# Mutations in a nanobody designed against UmuD

The starting design was a 118-residue nanobody modelled against the DNA polymerase V subunit UmuD from Chryseobacterium. Its CDR2 lay against target strands and neighbouring loops, with CDR3 alongside.

Target sequence: MEDGNLEIFKLDSAGSLILKPLNESLKAGGYGSFPSAALDFPDDSIDFLKLLVKDPITTFPGRISGDSLKDIGVLDGDWCLIQKGIEAKPNDIVAAIIENQFFIKRFKPKYDDNNKLQELKLNSENPDFSNFDINDETEFFLWGVVTWTFRNWRKL

Starting nanobody: QVQLVETGGGLVQPGGSLKLSCAASGSISSFFSVGWYRQAPGKQRELVATMYRTYPRISEDSVKGRFTISRDNAKNTVYLQMNSLKPEDTAVYYCNAGKGFGSTGDYWGQGTQVTVSS

Predicted complex (target, then binder):
Amino acid sequence: MEDGNLEIFKLDSAGSLILKPLNESLKAGGYGSFPSAALDFPDDSIDFLKLLVKDPITTFPGRISGDSLKDIGVLDGDWCLIQKGIEAKPNDIVAAIIENQFFIKRFKPKYDDNNKLQELKLNSENPDFSNFDINDETEFFLWGVVTWTFRNWRKL
Amino acid sequence: QVQLVETGGGLVQPGGSLKLSCAASGSISSFFSVGWYRQAPGKQRELVATMYRTYPRISEDSVKGRFTISRDNAKNTVYLQMNSLKPEDTAVYYCNAGKGFGSTGDYWGQGTQVTVSS
């Protein structure tokens, strides 16, 4: 079995980053309004951390290693956010514990006509890496759902 | 060999809550899946919620946000917490447990009646 490829952290505290659209009239398209007057109206700012983190108690940063998700653009050294307490949907990226090791994988369940789980695969997105076929003897724990990934483009 | 016993059903007014319990005669951790089905009069039995190991899934869209499935290994019991109950939730609720994927090796309880009525 491959080694685990995900290190999990905790959020210690949250600041806020307020987002404002730079020029709403350019995004709105060709109607005849004058957007400079719109900038004098009430603030419609967005807290960037609230956009990313719905619940800080159940959201966990992770650090990704290796190339098992390379074909979807997730690379060695990327960061992610993992949300616990929500249901994973087919094709979500998940953080899972398989045989006591953490992995980041694609969630591939198959359900029968009665909506009962018939098959579960946790797949790599790289043909050079193995997929996990979960059976009734496999120790697995679906730890959380990956909601965001981030990359630092400056290699320090 | 394995016995599943449901408790916690009854009559409740709309908007009320009930918590169903499914107690197993064997270790509940030995099952791959433990969950809840329901069957209203004249309807087919439908899957409501399942606990696959530690992965909870609410299968019925009409109960998402209102029902929660959980388990307590120390008490060897799986629970269905039903909040904001509606008349359409009226049914016999059955506990189901399986040792593997699909329906192979499934065990069923006798059912508990839930009635939501003013």
């Amino acid at each position: 079995m491959e080694d685990g490829n995900l290190e999990i952290f905790k959020l210690d505290s949250a600041g806020s980053l307020i987002l404002k659209p730079l020029n709403e009239s350019l995004k709105a398209g060709g109607y005849g309004s004058f957007p400079s007057a719109a900038l004098d109206f009430p603030d419609d700012s967005i807290d960037f951390l609230k956009l990313l983190v719905k619940d800080p108690i159940t959201t966990f940063p992770g650090r990704i290693s290796g190339d098992s998700l390379k074909d979807i653009g997730v690379l060695d050294g990327d960061w992610c956010l993992i949300q616990k307490g929500i249901e994973a949907k087919p094709n979500d990226i998940v953080a899972a514990i398989i045989e006591n090791q953490f992995f980041i994988k694609r969630f591939k369940p198959k359900y029968d006509d009665n909506n009962k789980l018939q098959e579960l695969k946790l797949n790599s997105e790289n043909p050079d890496f193995s997929n996990f076929d979960i059976n009734d003897e496999t120790e697995f724990f679906l730890w959380g759902v990956v909601t965001w990934t981030f990359r630092n483009w400056r290699k320090l | 060999q394995v016995q599943l016993v449901e408790t916690g059903g009854g009559l409740v007014q709309p908007g009320g809550s009930l918590k169903l319990s499914c107690a197993a005669s064997g270790s509940i951790s030995s099952f791959f899946s433990v969950g809840w089905y329901r069957q209203a009069p004249g309807k087919q039995r439908e899957l409501v919620a399942t606990m696959y190991r530690t992965y909870p899934r609410i299968s019925e869209d009409s109960v998402k946000g209102r029902f929660t499935i959980s388990r307590d290994n120390a008490k060897n019991t799986v629970y269905l917490q039903m909040n904001s109950l509606k008349p359409e939730d009226t049914a016999v609720y059955y506990c189901n447990a399986g040792k593997g994927f699909g329906s192979t090796g499934d065990y069923w309880g006798q059912g508990t009646q839930v009635t939501v009525s003013s």

Numbering is sequential along each chain and follows no antibody scheme. Nanobody residues F32, Y52 and F101 gathered around target L117, flanked by salt bridges from nanobody R57 to target E87 and from nanobody D106 to target K116.

All structures and binding outcomes here were predicted by computer, not measured. Each variant was made from, and compared with, the best nanobody so far, called the parent.

## F32L and R57T

F32 in CDR1 touched target L117 and F140, while R57 in CDR2 paired with target E87 and hydrogen-bonded to target Y111 and N115. In predicted binding, the parent had the advantage over this variant. No reliable pose emerged. Threonine lacks arginine's reach and charge, a possible cause, though the mutations were not separated.

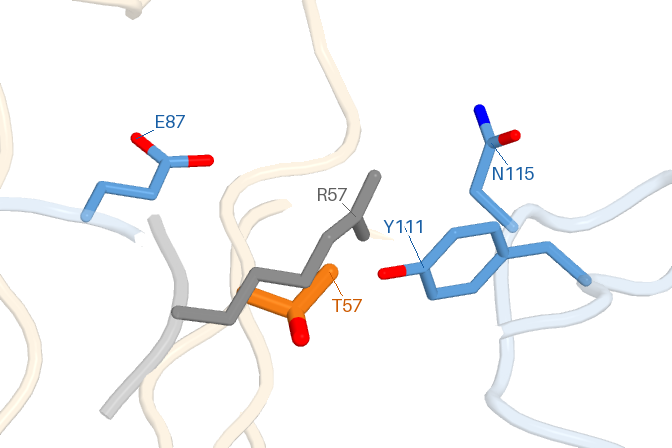
R57T beside target E87, Y111 and N115, with the old side chain gray, the new one orange and target residues blue. These views use one predicted model apiece and draw its polar contacts as dashes; the text goes by what most predictions agree on, which may be fewer bonds.

## S59R and G102A

S59 in CDR2 made a backbone hydrogen bond to target N115, and G102 in CDR3 did likewise with target K116 and L117. Introduced into the parent, these mutations greatly loosened predicted binding. The complex could not be placed with confidence. Either larger side chain may have obstructed a close backbone approach.

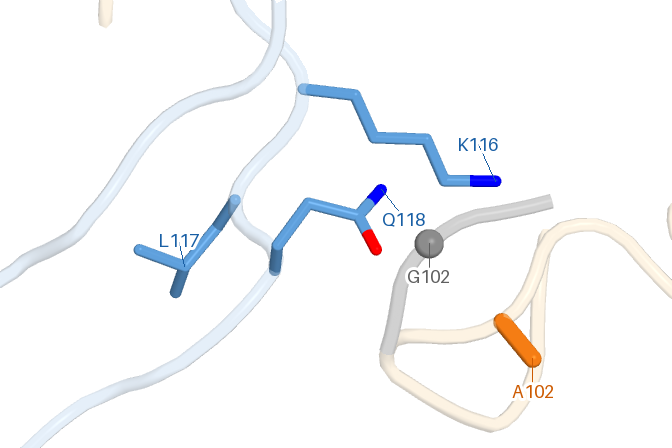
G102A with target K116, L117 and Q118.

## F32L and P56M

F32 rested on target L117 and F140, whereas P56 in CDR2 only grazed target E87. With these mutations, predicted binding was better, and the variant became the parent.

L32 lay against target D136, and M56 still made little contact. Nanobody Y52 traded its hydrogen bond to the target L117 backbone for one to target D136, and nanobody R53 gained bonds to the backbone of target N135 and T138. A smaller residue at 32, or release of proline's constraint, may have let CDR2 settle against this loop. Since F32L was tolerated here, R57T became the likelier cause of the earlier loss.

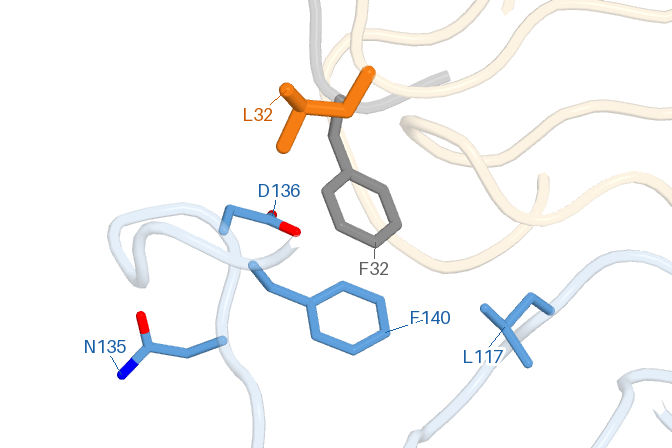
F32L with target L117, N135, D136 and F140.

## D106L

D106 in CDR3 formed a salt bridge with target K116. The mutant's predicted binding was greatly diminished. Its pose was uncertain, but leucine cannot pair with lysine, so the lost charge was a plausible cause.

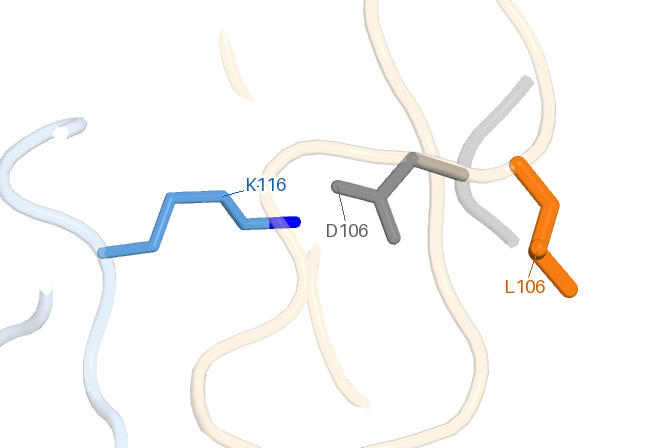
D106L near target K116, with the variant overlaid on the parent's pose.

## F101H and S103R

In CDR3, F101 spread across target L117 to L120, I134 and N135, while S103 hydrogen-bonded to target D112 and N114. The sequence containing both mutations was predicted to bind far more loosely. No dependable arrangement was found. Histidine may have been too polar for this partly hydrophobic patch, or arginine too bulky for serine's place.

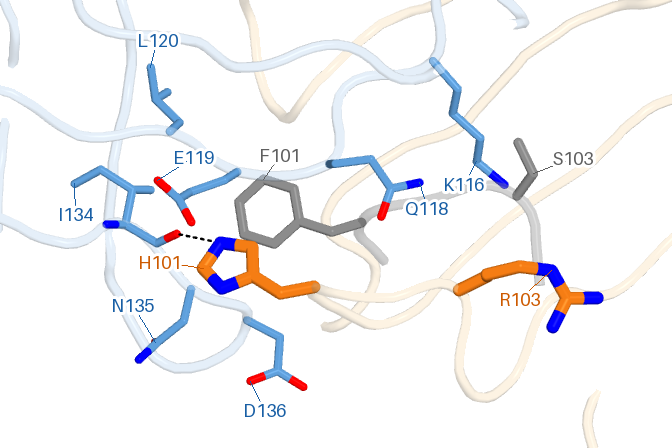
F101H and S103R amid target K116, Q118 to L120 and I134 to D136.

## R53K and F101M

R53 in CDR2 bonded to the backbone of target N135, D136 and T138 and leaned on target F140. F101 covered the patch between target L117 and N135. The variant was predicted to bind more strongly and became the parent.

K53 kept those backbone bonds, as suits an amine facing carbonyl oxygens. M101 touched a smaller area, target L117 to E119, but added a bond from its backbone to target D136. Nanobody Y52 also reached the target N135 backbone. A closer polar fit may explain the gain, which belongs to the pair.

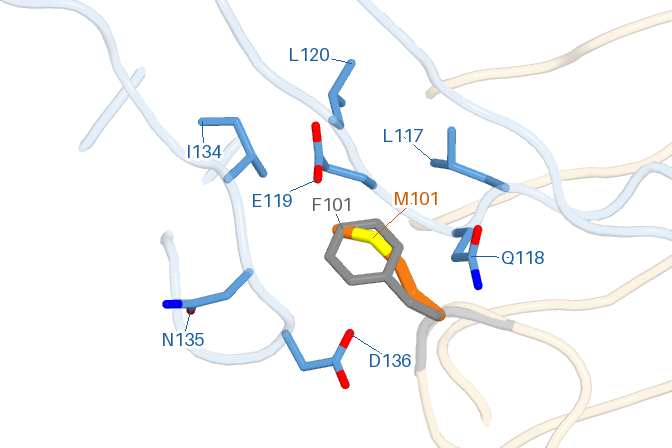
F101M with target L117 to L120 and I134 to D136.

## G98A

G98 in CDR3 only brushed target K116. Set against the parent, the variant had the advantage in predicted binding and was carried forward. A98 made no lasting target contact, although nanobody S103 gained a hydrogen bond to target K116. Direct contacts did not explain the result; alanine may have steadied the loop.

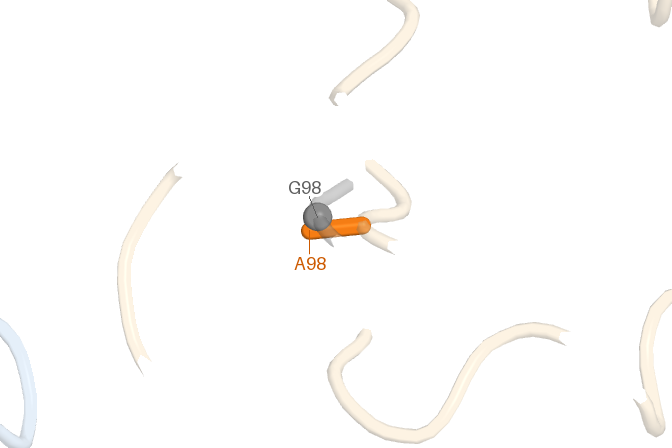
G98A, with no target residue near enough to draw.

## K53L and Y55V

K53 bonded to the target backbone around D136. Y55, also in CDR2, nestled against target F107, L117 and L142 and hydrogen-bonded to target Y111. Built into the parent, the mutations sharply loosened modelled binding, leaving no trustworthy pose. Both removed hydrogen-bonding groups and shortened the side chain, so either could have been responsible.

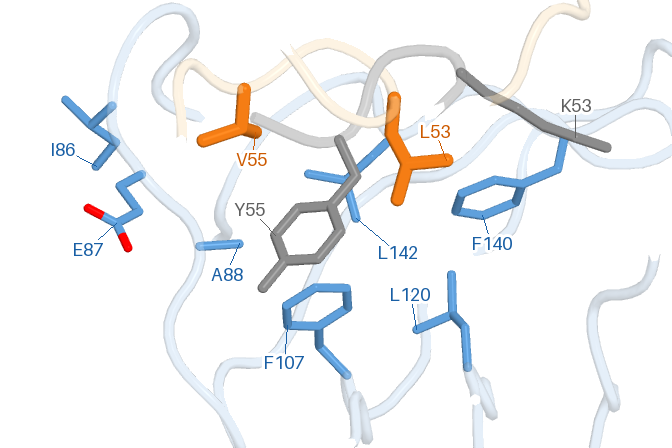
K53L and Y55V with target residues including F107, L120, F140 and L142.

## Y55T and R57K

Y55 occupied the hydrophobic patch by target F107, while R57 lay along target E87 and Y111 and bonded to target N115. Under these mutations, predicted binding was far worse, and the placement was unresolved. Keeping a positive charge at 57 was not enough, perhaps because threonine could not replace the ring or lysine could not reproduce arginine's bonds.

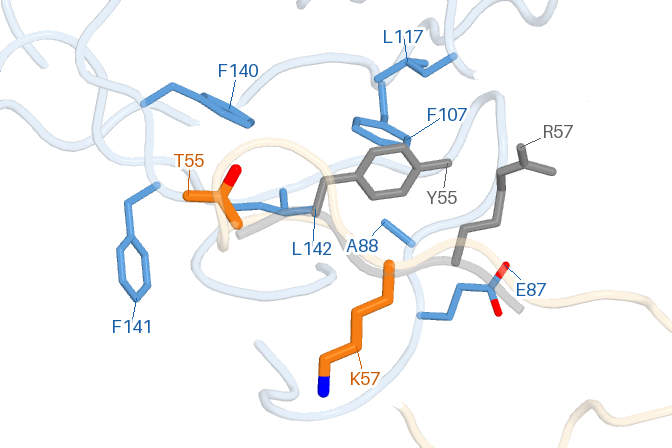
Y55T and R57K overlaid on the parent's pose, near target E87, F107, L117 and L142.

## Y52E

Y52 in CDR2 touched target L117 and hydrogen-bonded to target N135 and D136. For this mutant, computed binding was severely diminished. No convincing complex formed in the model. Glutamate probably sacrificed ring packing while bringing a negative charge close to target D136.

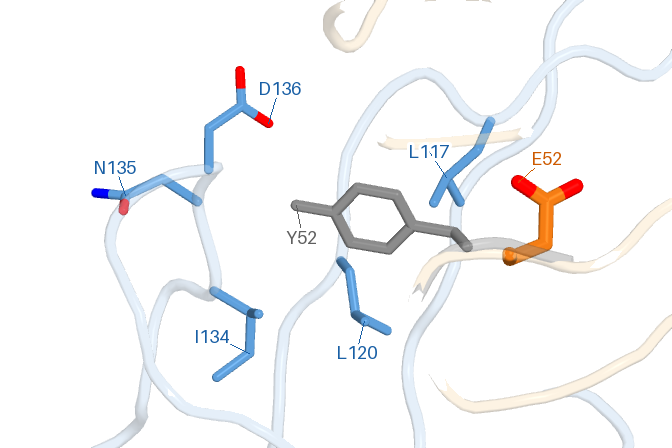
Y52E with target L117, L120 and I134 to D136.

## Y55L and I58S

Y55 contacted target F107, Y111, L117 and L142, and the backbone of I58 in CDR2 bonded to target E87. The sequence carrying both was expected to bind much more loosely.

S58 kept the backbone bond, but L55 touched only target A88 and L142. Nanobody Y52 and R57 lost bonds to the target backbone, and nanobody K64 came near the like-charged target K89. The contacts suggested that losing tyrosine mattered, although a contribution from I58S could not be excluded.

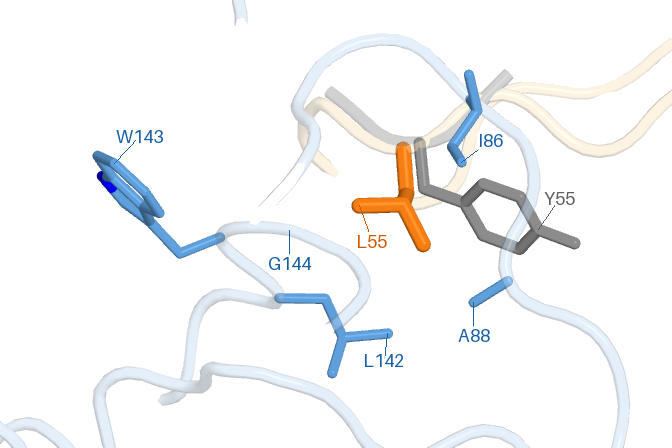
Y55L near target I86, A88 and L142 to G144, with the parent overlaid on the new pose.

## K53I

K53 donated hydrogen bonds to the backbone of target N135, D136 and T138 and rested against target D136 and F140. This variant was predicted to bind far less strongly, with no reliable pose. As a lone mutation, it pointed to a need for a long, positively charged donor here, which both lysine and arginine supply.

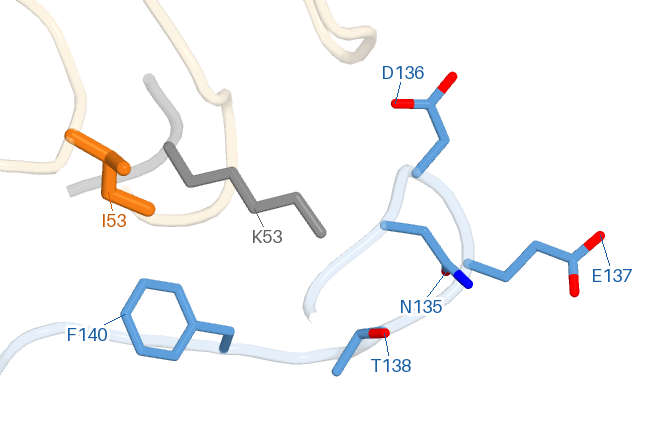
K53I with target N135 to T138 and F140.

## Y55R and G102S

Y55 sat among target F107, L117 and L142, and G102 bonded backbone to backbone with target L117. The predicted advantage went to the parent by a wide margin. The variant's position was uncertain. Burying a charge at 55 or crowding the backbone at 102 could each have been costly.

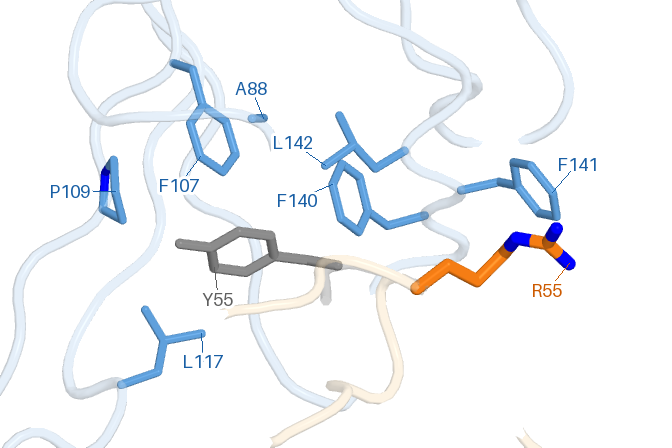
Y55R overlaid on the parent's pose, near target F107, P109, L117 and L142.

## Y52T and K53Y

Y52 and K53 together held the target loop at N135 and D136. Placed in the parent, these mutations greatly weakened predicted binding, and no clear pose remained. Threonine probably lacked the reach of Y52, while a tyrosine at 53 could not offer lysine's charged tip.

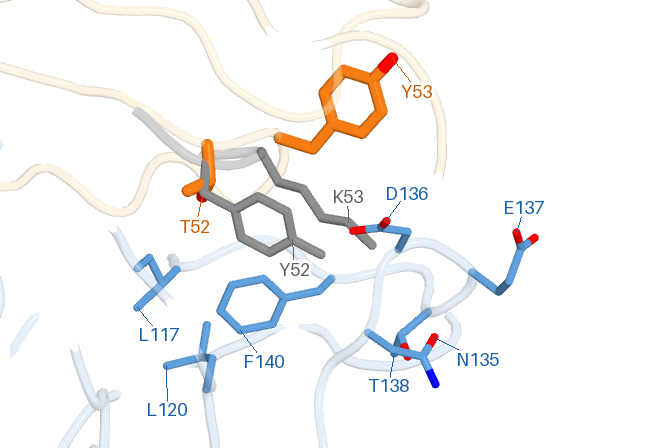
Y52T and K53Y overlaid on the parent's pose, near target L117, N135 to T138 and F140.

## Y52N and T54I

Y52 spanned target L117 and D136, while T54 in CDR2 touched target F141 and bonded to the target L142 backbone. With both mutations, modelled binding was much worse. New contacts could not be assigned. Asparagine may have been too short to span that gap, and isoleucine lacks threonine's hydroxyl.

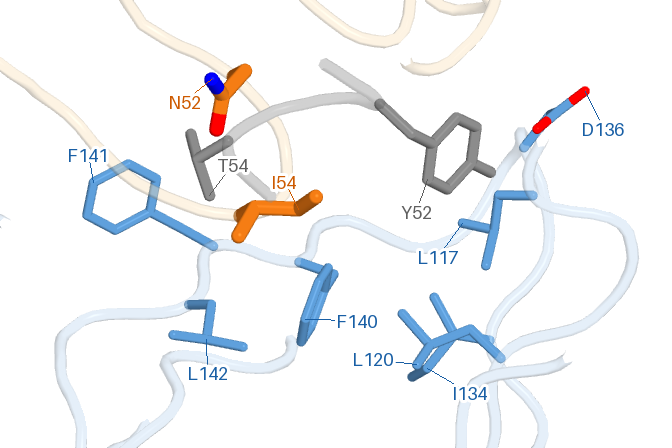
Y52N and T54I with target L117, D136 and F140 to L142.

## K53F and T54L

K53 gripped the target backbone around D136, and T54 met target F141 and L142. The mutant showed greatly diminished predicted binding.

The pose shifted. F53 settled on target L117, L120 and F140, L54 stayed against target F141, and nanobody M56 reached target F107 and L142. Nanobody Y52 bonded to the target L117 backbone instead of target N135 and D136. The new hydrophobic contacts apparently did not repay the lost polar network.

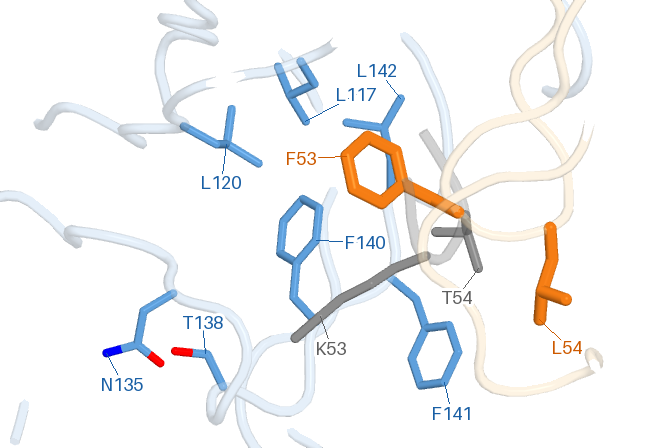
K53F and T54L with target L117, L120 and F140 to L142.

## The design carrying F32L, R53K, P56M, G98A and F101M

The best design overall carried these five mutations. It was predicted to bind far better than the start, with a confidently modelled interface.

Final nanobody: QVQLVETGGGLVQPGGSLKLSCAASGSISSFLSVGWYRQAPGKQRELVATMYKTYMRISEDSVKGRFTISRDNAKNTVYLQMNSLKPEDTAVYYCNAAKGMGSTGDYWGQGTQVTVSS

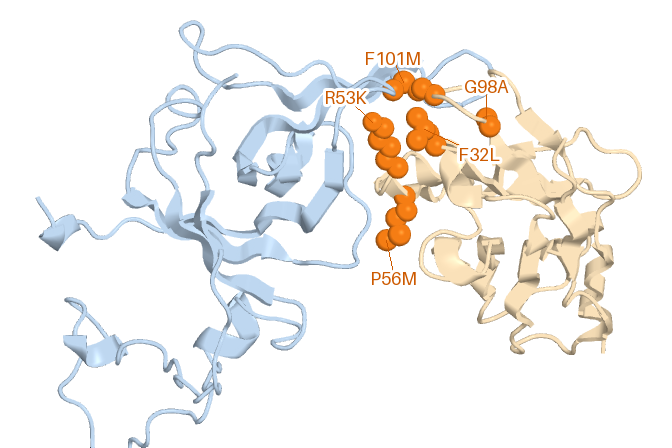
The final complex, with the target pale blue, the nanobody pale orange and the mutated side chains as orange spheres.

## What the predictions favor against UmuD

The predictions favored a CDR2 that joined polar and hydrophobic contacts. Nanobody position 52 suited a tyrosine reaching from target L117 to the target D136 loop, and 53 suited a long cationic donor to that loop's backbone. Position 55 suited a tyrosine with its ring on target F107, L117 and L142 and a hydrogen bond to target Y111. Nanobody T54 and R57 added hydrogen bonds, though like Y55 they were only changed in pairs.

In CDR3, the favored combination was alanine at 98, a nonpolar residue such as methionine at 101, and glycine at 102 against the target L117 backbone. Aspartate at 106 was preferred to leucine, although its salt bridge was absent from the final model.

The predictions argued against hydrophobic replacements at nanobody position 53 and an acid at 52. With less certainty, they also disfavored removing the ring at 55 or adding a side chain at 102.